User: The target is D,D-heptose 1,7-bisphosphate phosphatase.

Target sequence: MRAIFLDRDGTLNLEPTDEIVASADQVILHTNVIEGLQILAGLDYKIFILTNQIGIAQKRITEEQFQAVNQKVLELIAPSGVQIIKTYFCPHQPADNCDCRKPKTGMIKQLLAENLDIDVSNSWVIGDRLSDVGLAQAIGSRMILVNMAGKYIEDTAEFVAHDLLDAAQIIQNEG

Starting minibinder sequence: MTKLEKQTKIAIKEVIKQIEEFLPKLKKKDPKIYKKLDKRYKEMKENKQKQGPNIKSQEEFQDLLDYIKEKVNQ

Computed backbone of the complex, before any changes:
């Protein structure tokens, strides 16, 4: 079975410039996220969220606040028909020397232990940060970098997409 | 300066120190990637000077450092 490993903040929902998303009422979806997820929901992939949450280690948000934000994201994307199997998160900062903060593979290792028969080499990482590119490289998956803000040039990842709709169309065409 | 801003400033300084240690290692190993990352790094430093320390900046510098380290170790 093939999978899609989605980043959350900056890929599904907006990030405030100077803040982390700390409450459900701050959640706003990025442009074309519903349309992109509608395409992905029609493809034969198991879909997961993997997210680094440095704010928990820094005590800027609690785990309860993270869960409330995550539940709101899932609620807002539900009209797409997508089913997110599970959200995995890393609550650490780099100084904690954890195994789970992307691009380290600990969240993927947990995911694979809980979900047998994932064909990682034909699965996709989709995210807007270099840590997502590094995760794809570390696990040997396919990669789409969402580059809505134009921060990166076209060669930064296997594919560079403008938004999640563009990313979903790439996956559909690579089929 | 708030306690949070002070903590963020210190963290960014530590990450920048490591980027400046590791980024030049790519110059001979992968000049094409070096050129892209160096350009991005310079843009990020310019924006930090204009905007000051913030959590989004901290995460972007950390992401860049992690990516550089992965490329150096390939």
């Amino acid at each position: 079975m093939r999978a899609i490993f989605l980043d959350r903040d900056g890929t599904l929902n907006l990030e405030p410039t100077d803040e982390i998303v700390a409450s459900a009422d701050q959640v706003i979806l990025h442009t074309n996220v519903i349309e992109g997820l509608q395409i992905l929901a029609g493809l034969d992939y198991k879909i997961f969220i993997l997210t680094n949450q440095i704010g928990i280690a820094q005590k800027r948000i609690t785990e309860e606040q993270f869960q409330a934000v995550n539940q709101k994201v899932l609620e807002l994307i539900a009209p797409s028909g997508v089913q997110i199997i599970k959200t995995y998160f890393c609550p650490h900062q780099p100084a904690d020397n954890c195994d789970c903060r992307k691009p380290k593979t600990g969240m993927i290792k947990q995911l694979l232990a809980e979900n047998l028969d994932i064909d990682v080499s034909n699965s996709w990482v989709i995210g807007d940060r270099l840590s997502d590119v590094g995760l794809a490289q570390a696990i040997g998956s396919r990669m789409i970098l969402v580059n809505m803000a134009g921060k990166y040039i076209e060669d930064t990842a296997e594919f560079v997409a403008h938004d999640l709709l563009d990313a979903a169309q790439i996956i559909q065409n690579e089929g | 300066m708030t306690k949070l801003e002070k903590q963020t400033k210190i963290a960014i300084k530590e990450v920048i120190k490591q980027i400046e240690e590791f980024l030049p290692k790519l110059k001979k190993k992968d000049p094409k990637i070096y050129k892209k990352l160096d350009k991005r790094y310079k843009e990020m430093k310019e924006n930090k000077q204009k905007q000051g320390p913030n959590i989004k900046s901290q995460e972007e510098f950390q992401d860049l450092l992690d990516y550089i380290k992965e490329k150096v170790n390939q």

Model: All structures and binding outcomes here are predictions, untested by experiment.

User: What does L4→P do in the binder's first helix?

Model: Computed binding stays about level. L4 rests against target R60, whereas P4 hydrogen-bonds to it through the backbone, so one contact may make up for the other. The starting design remains the template, the best so far and the basis for each new variant.

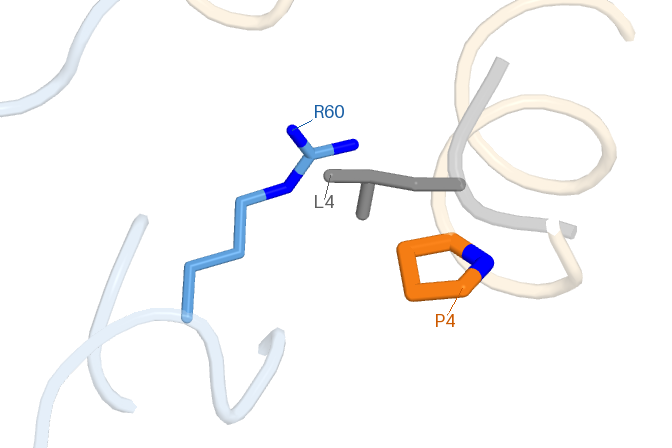
L4→P beside target R60, with the old side chain gray, the new one orange and target residues blue. Throughout, dashed lines are the polar contacts of just the one model drawn; a bond that most other predictions lack is treated as absent in the text.

User: What about D38→E in helix 2?

Model: It ranks about the same. Neither acidic side chain keeps a stable contact with the target, which probably explains why the extra length matters little. D38 stays.

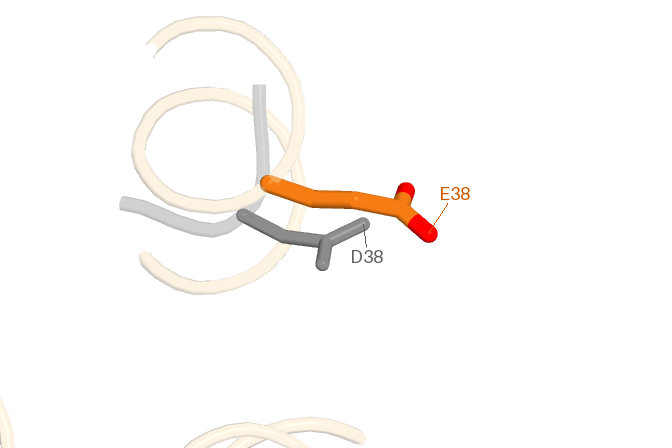
D38→E, with no target residue near enough to draw.

User: And D63→V in helix 3?

Model: Predicted affinity falls. D63 lies against target R129 and forms a salt bridge with it. Valine cannot pair with that positive charge, a plausible cause, though the variant has no reliable placement from which to read new contacts. The template keeps D63.

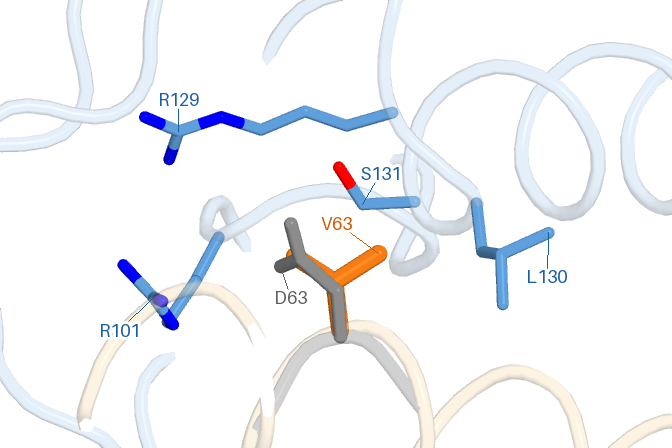
D63→V overlaid on the template's pose, with target R101, R129, L130 and S131.

User: How does I55→Q fare, at the start of helix 3?

Model: This variant ranks worse and is dropped. I55 nestles among target E19, I20, I54 and R60, while the glutamine variant cannot be placed with confidence. A polar amide probably suits the patch around those target isoleucines poorly.

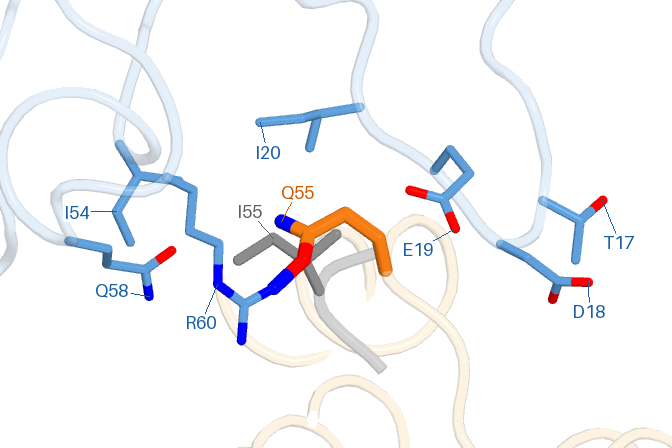
I55→Q among target residues including E19, I20, I54 and R60.

User: What happens with K71→T, near the other end of that helix?

Model: The prediction hardly moves. K71 hydrogen-bonds to target Q137, and the shorter threonine makes no lasting contact, suggesting that this bond contributes little. The template is unchanged.

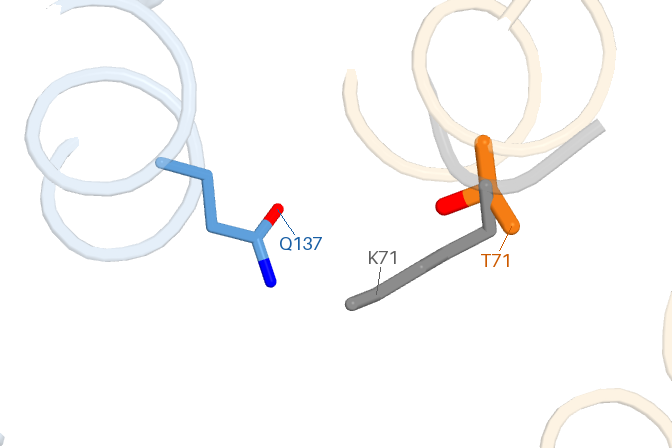
K71→T next to target Q137.

User: Back at binder position 55, what does I55→P do?

Model: Computed binding goes up. Proline keeps the contacts with target I20 and R60 but gives up E19 and I54. Elsewhere, binder E59 no longer sits close to the similarly charged target E15. Unlike glutamine, proline is nonpolar, and it fits well in a helix's first turn, so local fit and reduced repulsion may both help. P55 enters the template.

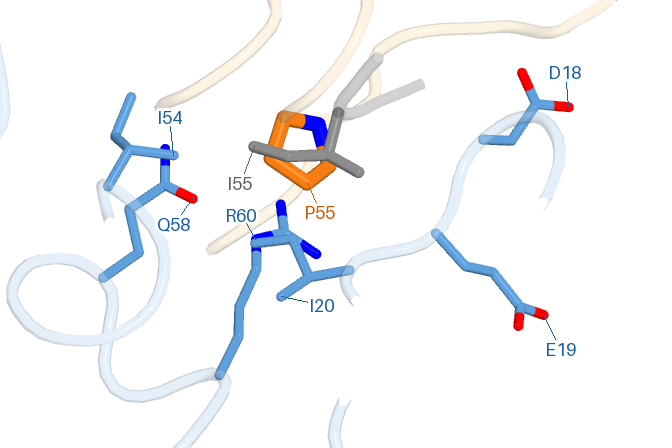
I55→P with nearby target residues, including E19, I20, I54 and R60.

User: And E59→L, a turn further along?

Model: It comes out ahead in the prediction and is carried forward. E59 leans on target I54 and R129 and forms a salt bridge with R129, whereas leucine only grazes these residues and E15.

The binder also shifts. Its L4 gains contact with target I20, K36 gains packing against target D155, and N54 moves from target D18 to T17. Binder P55 leaves target R60, and the hydrogen bond between binder Q58 and target Q58 disappears. The benefit may come from this repositioning or from removing a charge near target E15, since leucine itself touches so little.

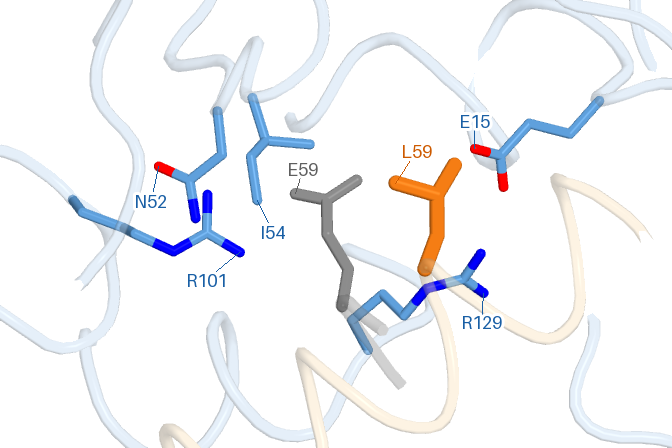
E59→L with target E15, N52, I54, R101 and R129.

User: What does E70→F do, late in helix 3?

Model: Predicted affinity rises sharply. Glutamate contacts only target P103, while phenylalanine keeps P103 and extends across G134, Q137 and A138. The small glycine and alanine probably leave room for a flat, nonpolar ring against the target helix. Binder Y67 also gains contact with target V133, although binder K36 and D63 lose their packing against D155 and S131, respectively. F70 joins P55 and L59 in the template.

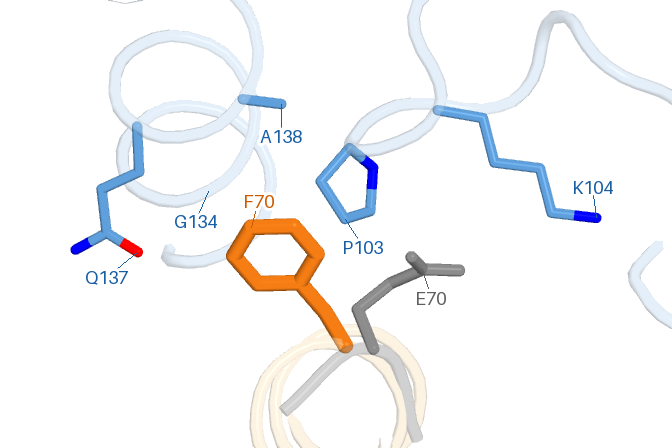
E70→F with target P103, K104, G134, Q137 and A138.

User: How about D63→N in the middle of that helix?

Model: It ranks far worse, so D63 stays. In the current template, D63 sits against target R129 and L130, hydrogen-bonding to the backbone of L130 and S131 and to the S131 side chain. The asparagine variant yields no dependable binding arrangement. Since valine also ranked worse, the likely requirement is a negative carboxylate, well suited to the backbone NH groups at the start of a target helix.

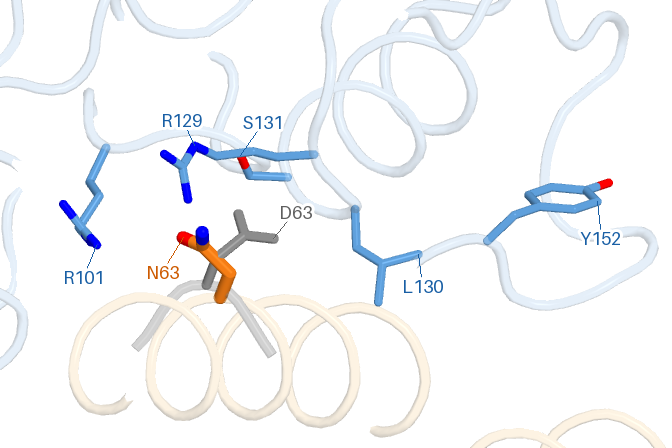
D63→N with target R101, R129, L130, S131 and Y152.

User: What follows from K9→A in helix 1?

Model: Computed binding is essentially unchanged. Neither residue steadily touches the target. Binder R40 and K56 pick up contacts with target Y152 and P16, respectively, while binder L4 loses target I20, with no evident net effect. K9 is retained.

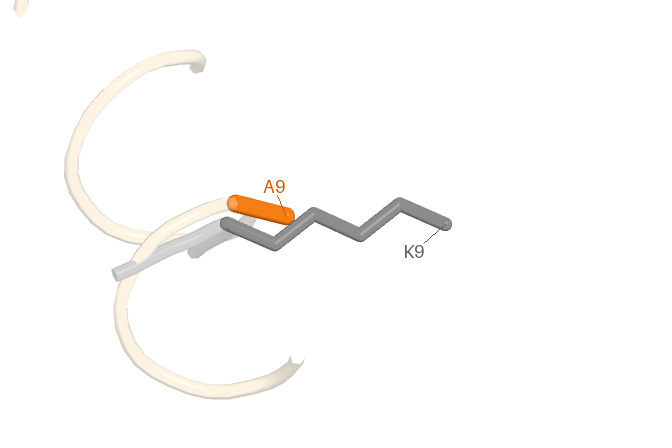
K9→A, with no target residue within drawing range.

User: And Q62→F in helix 3?

Model: This mutation is predicted to impair binding greatly and is not kept. Q62 rests on target P94, and phenylalanine touches both P94 and I54. Binder K36 and D66 gain packing against target D155 and R101, but binder L4, R40 and N54 lose theirs against I20, K151 and T17, respectively. The bulky ring may unsettle the wider fit, although the contacts do not clearly explain so large a drop.

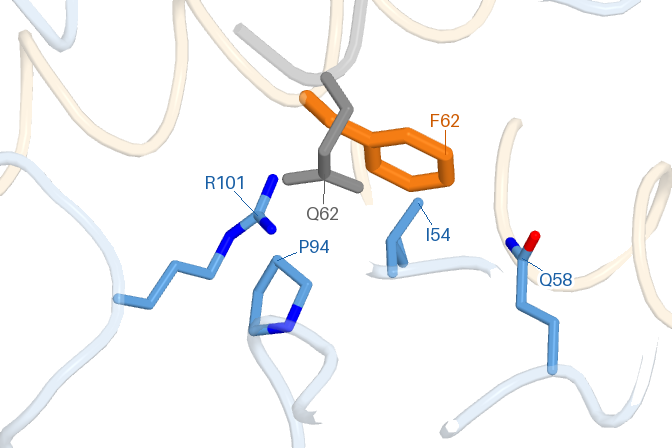
Q62→F with target I54, Q58, P94 and R101.

User: What about D66→N, one turn later?

Model: Computed binding goes down steeply. In the template, D66 forms a salt bridge with target R101, and with asparagine the binder's placement becomes uncertain. The amide is similar in size but neutral, which points to the charge as the important feature. D66 stays.

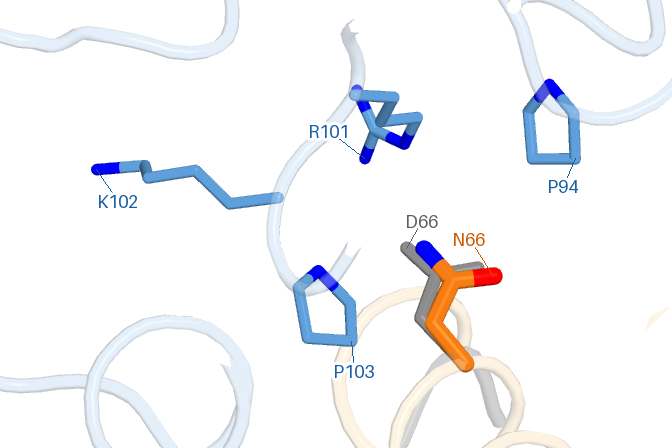
D66→N with target P94, R101, K102 and P103.

User: How does R40→Y in helix 2 compare?

Model: It comes out roughly even in the prediction. R40 touches target K151 despite their shared positive charge, while tyrosine lies against target L130 and I153. Binder K36 and E43 gain packing against target D155 and Y152, but binder E60 loses its salt bridge to K151. These changes may cancel out, and the template keeps R40.

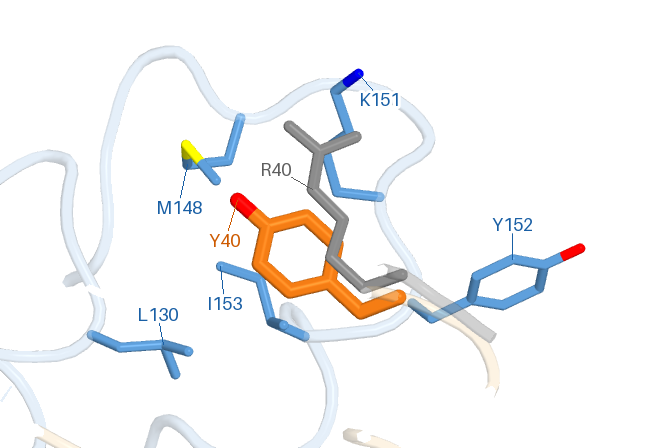
R40→Y with target L130, M148, K151, Y152 and I153.

User: And I10→E in helix 1?

Model: Predicted affinity holds about steady. Neither side chain has a persistent target contact, and a new contact between binder K56 and target P16 brings no apparent benefit. I10 remains.

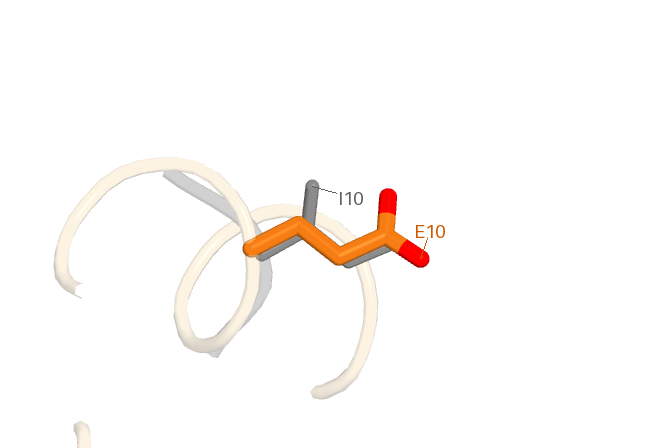
I10→E, with no target residue close enough to show.

User: What does E60→K do in helix 3?

Model: The variant comes out far behind in the prediction. E60 forms a salt bridge with target K151, which the new lysine merely brushes. Binder K56 and L59 gain contact with target E19, but binder L4 loses target I20 and R60, and binder T8 loses its hydrogen bond to R60. Because R40→Y lost the same salt bridge at no net cost, charge repulsion and the loosening of helix 1 from the target may add to the damage here. E60 is kept.

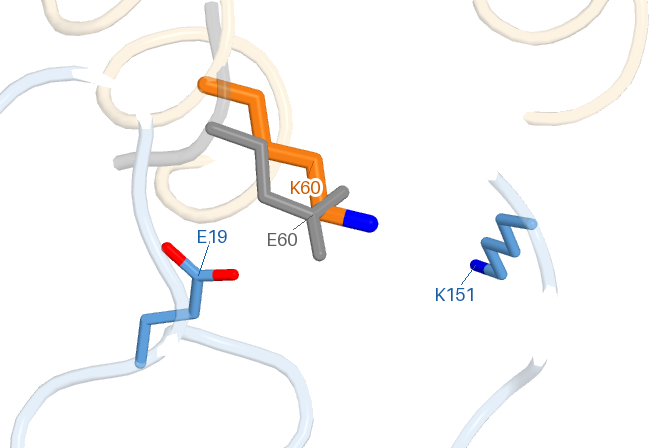
E60→K with target E19 and K151.

User: Which design ranks best overall?

Model: The one carrying I55→P + E59→L + E70→F ranks far better than the start and has a confidently predicted interface.

Its sequence: MTKLEKQTKIAIKEVIKQIEEFLPKLKKKDPKIYKKLDKRYKEMKENKQKQGPNPKSQLEFQDLLDYIKFKVNQ

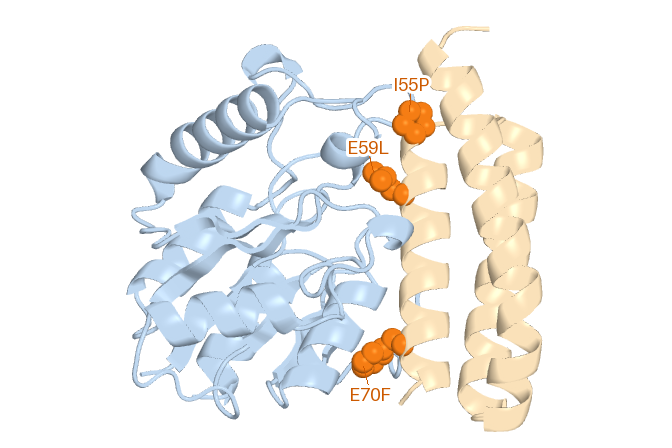
The whole final complex, with the target pale blue, the binder pale orange and the side chains from I55→P + E59→L + E70→F as orange spheres.

User: What does this target want from a binder?

Model: The predictions favor an interface carried by binder helix 3, combining acidic and nonpolar side chains. E60 pairs with target K151, D63 hydrogen-bonds to target L130 and S131, and D66 pairs with target R101.

At binder position 70, they favor an aromatic ring spanning target P103, G134, Q137 and A138, the source of the largest computed gain. They also prefer proline at 55, beside target I20, and leucine over glutamate at 59, near target E15. Binder L4 and T8 add contacts with target R60, while the substitutions tried at 4, 9, 10, 38, 40 and 71 make little predicted difference.

The predictions argue against neutralizing binder D63 or D66, even with asparagine, reversing the charge at 60, putting polar glutamine at 55, or replacing Q62 with bulky phenylalanine.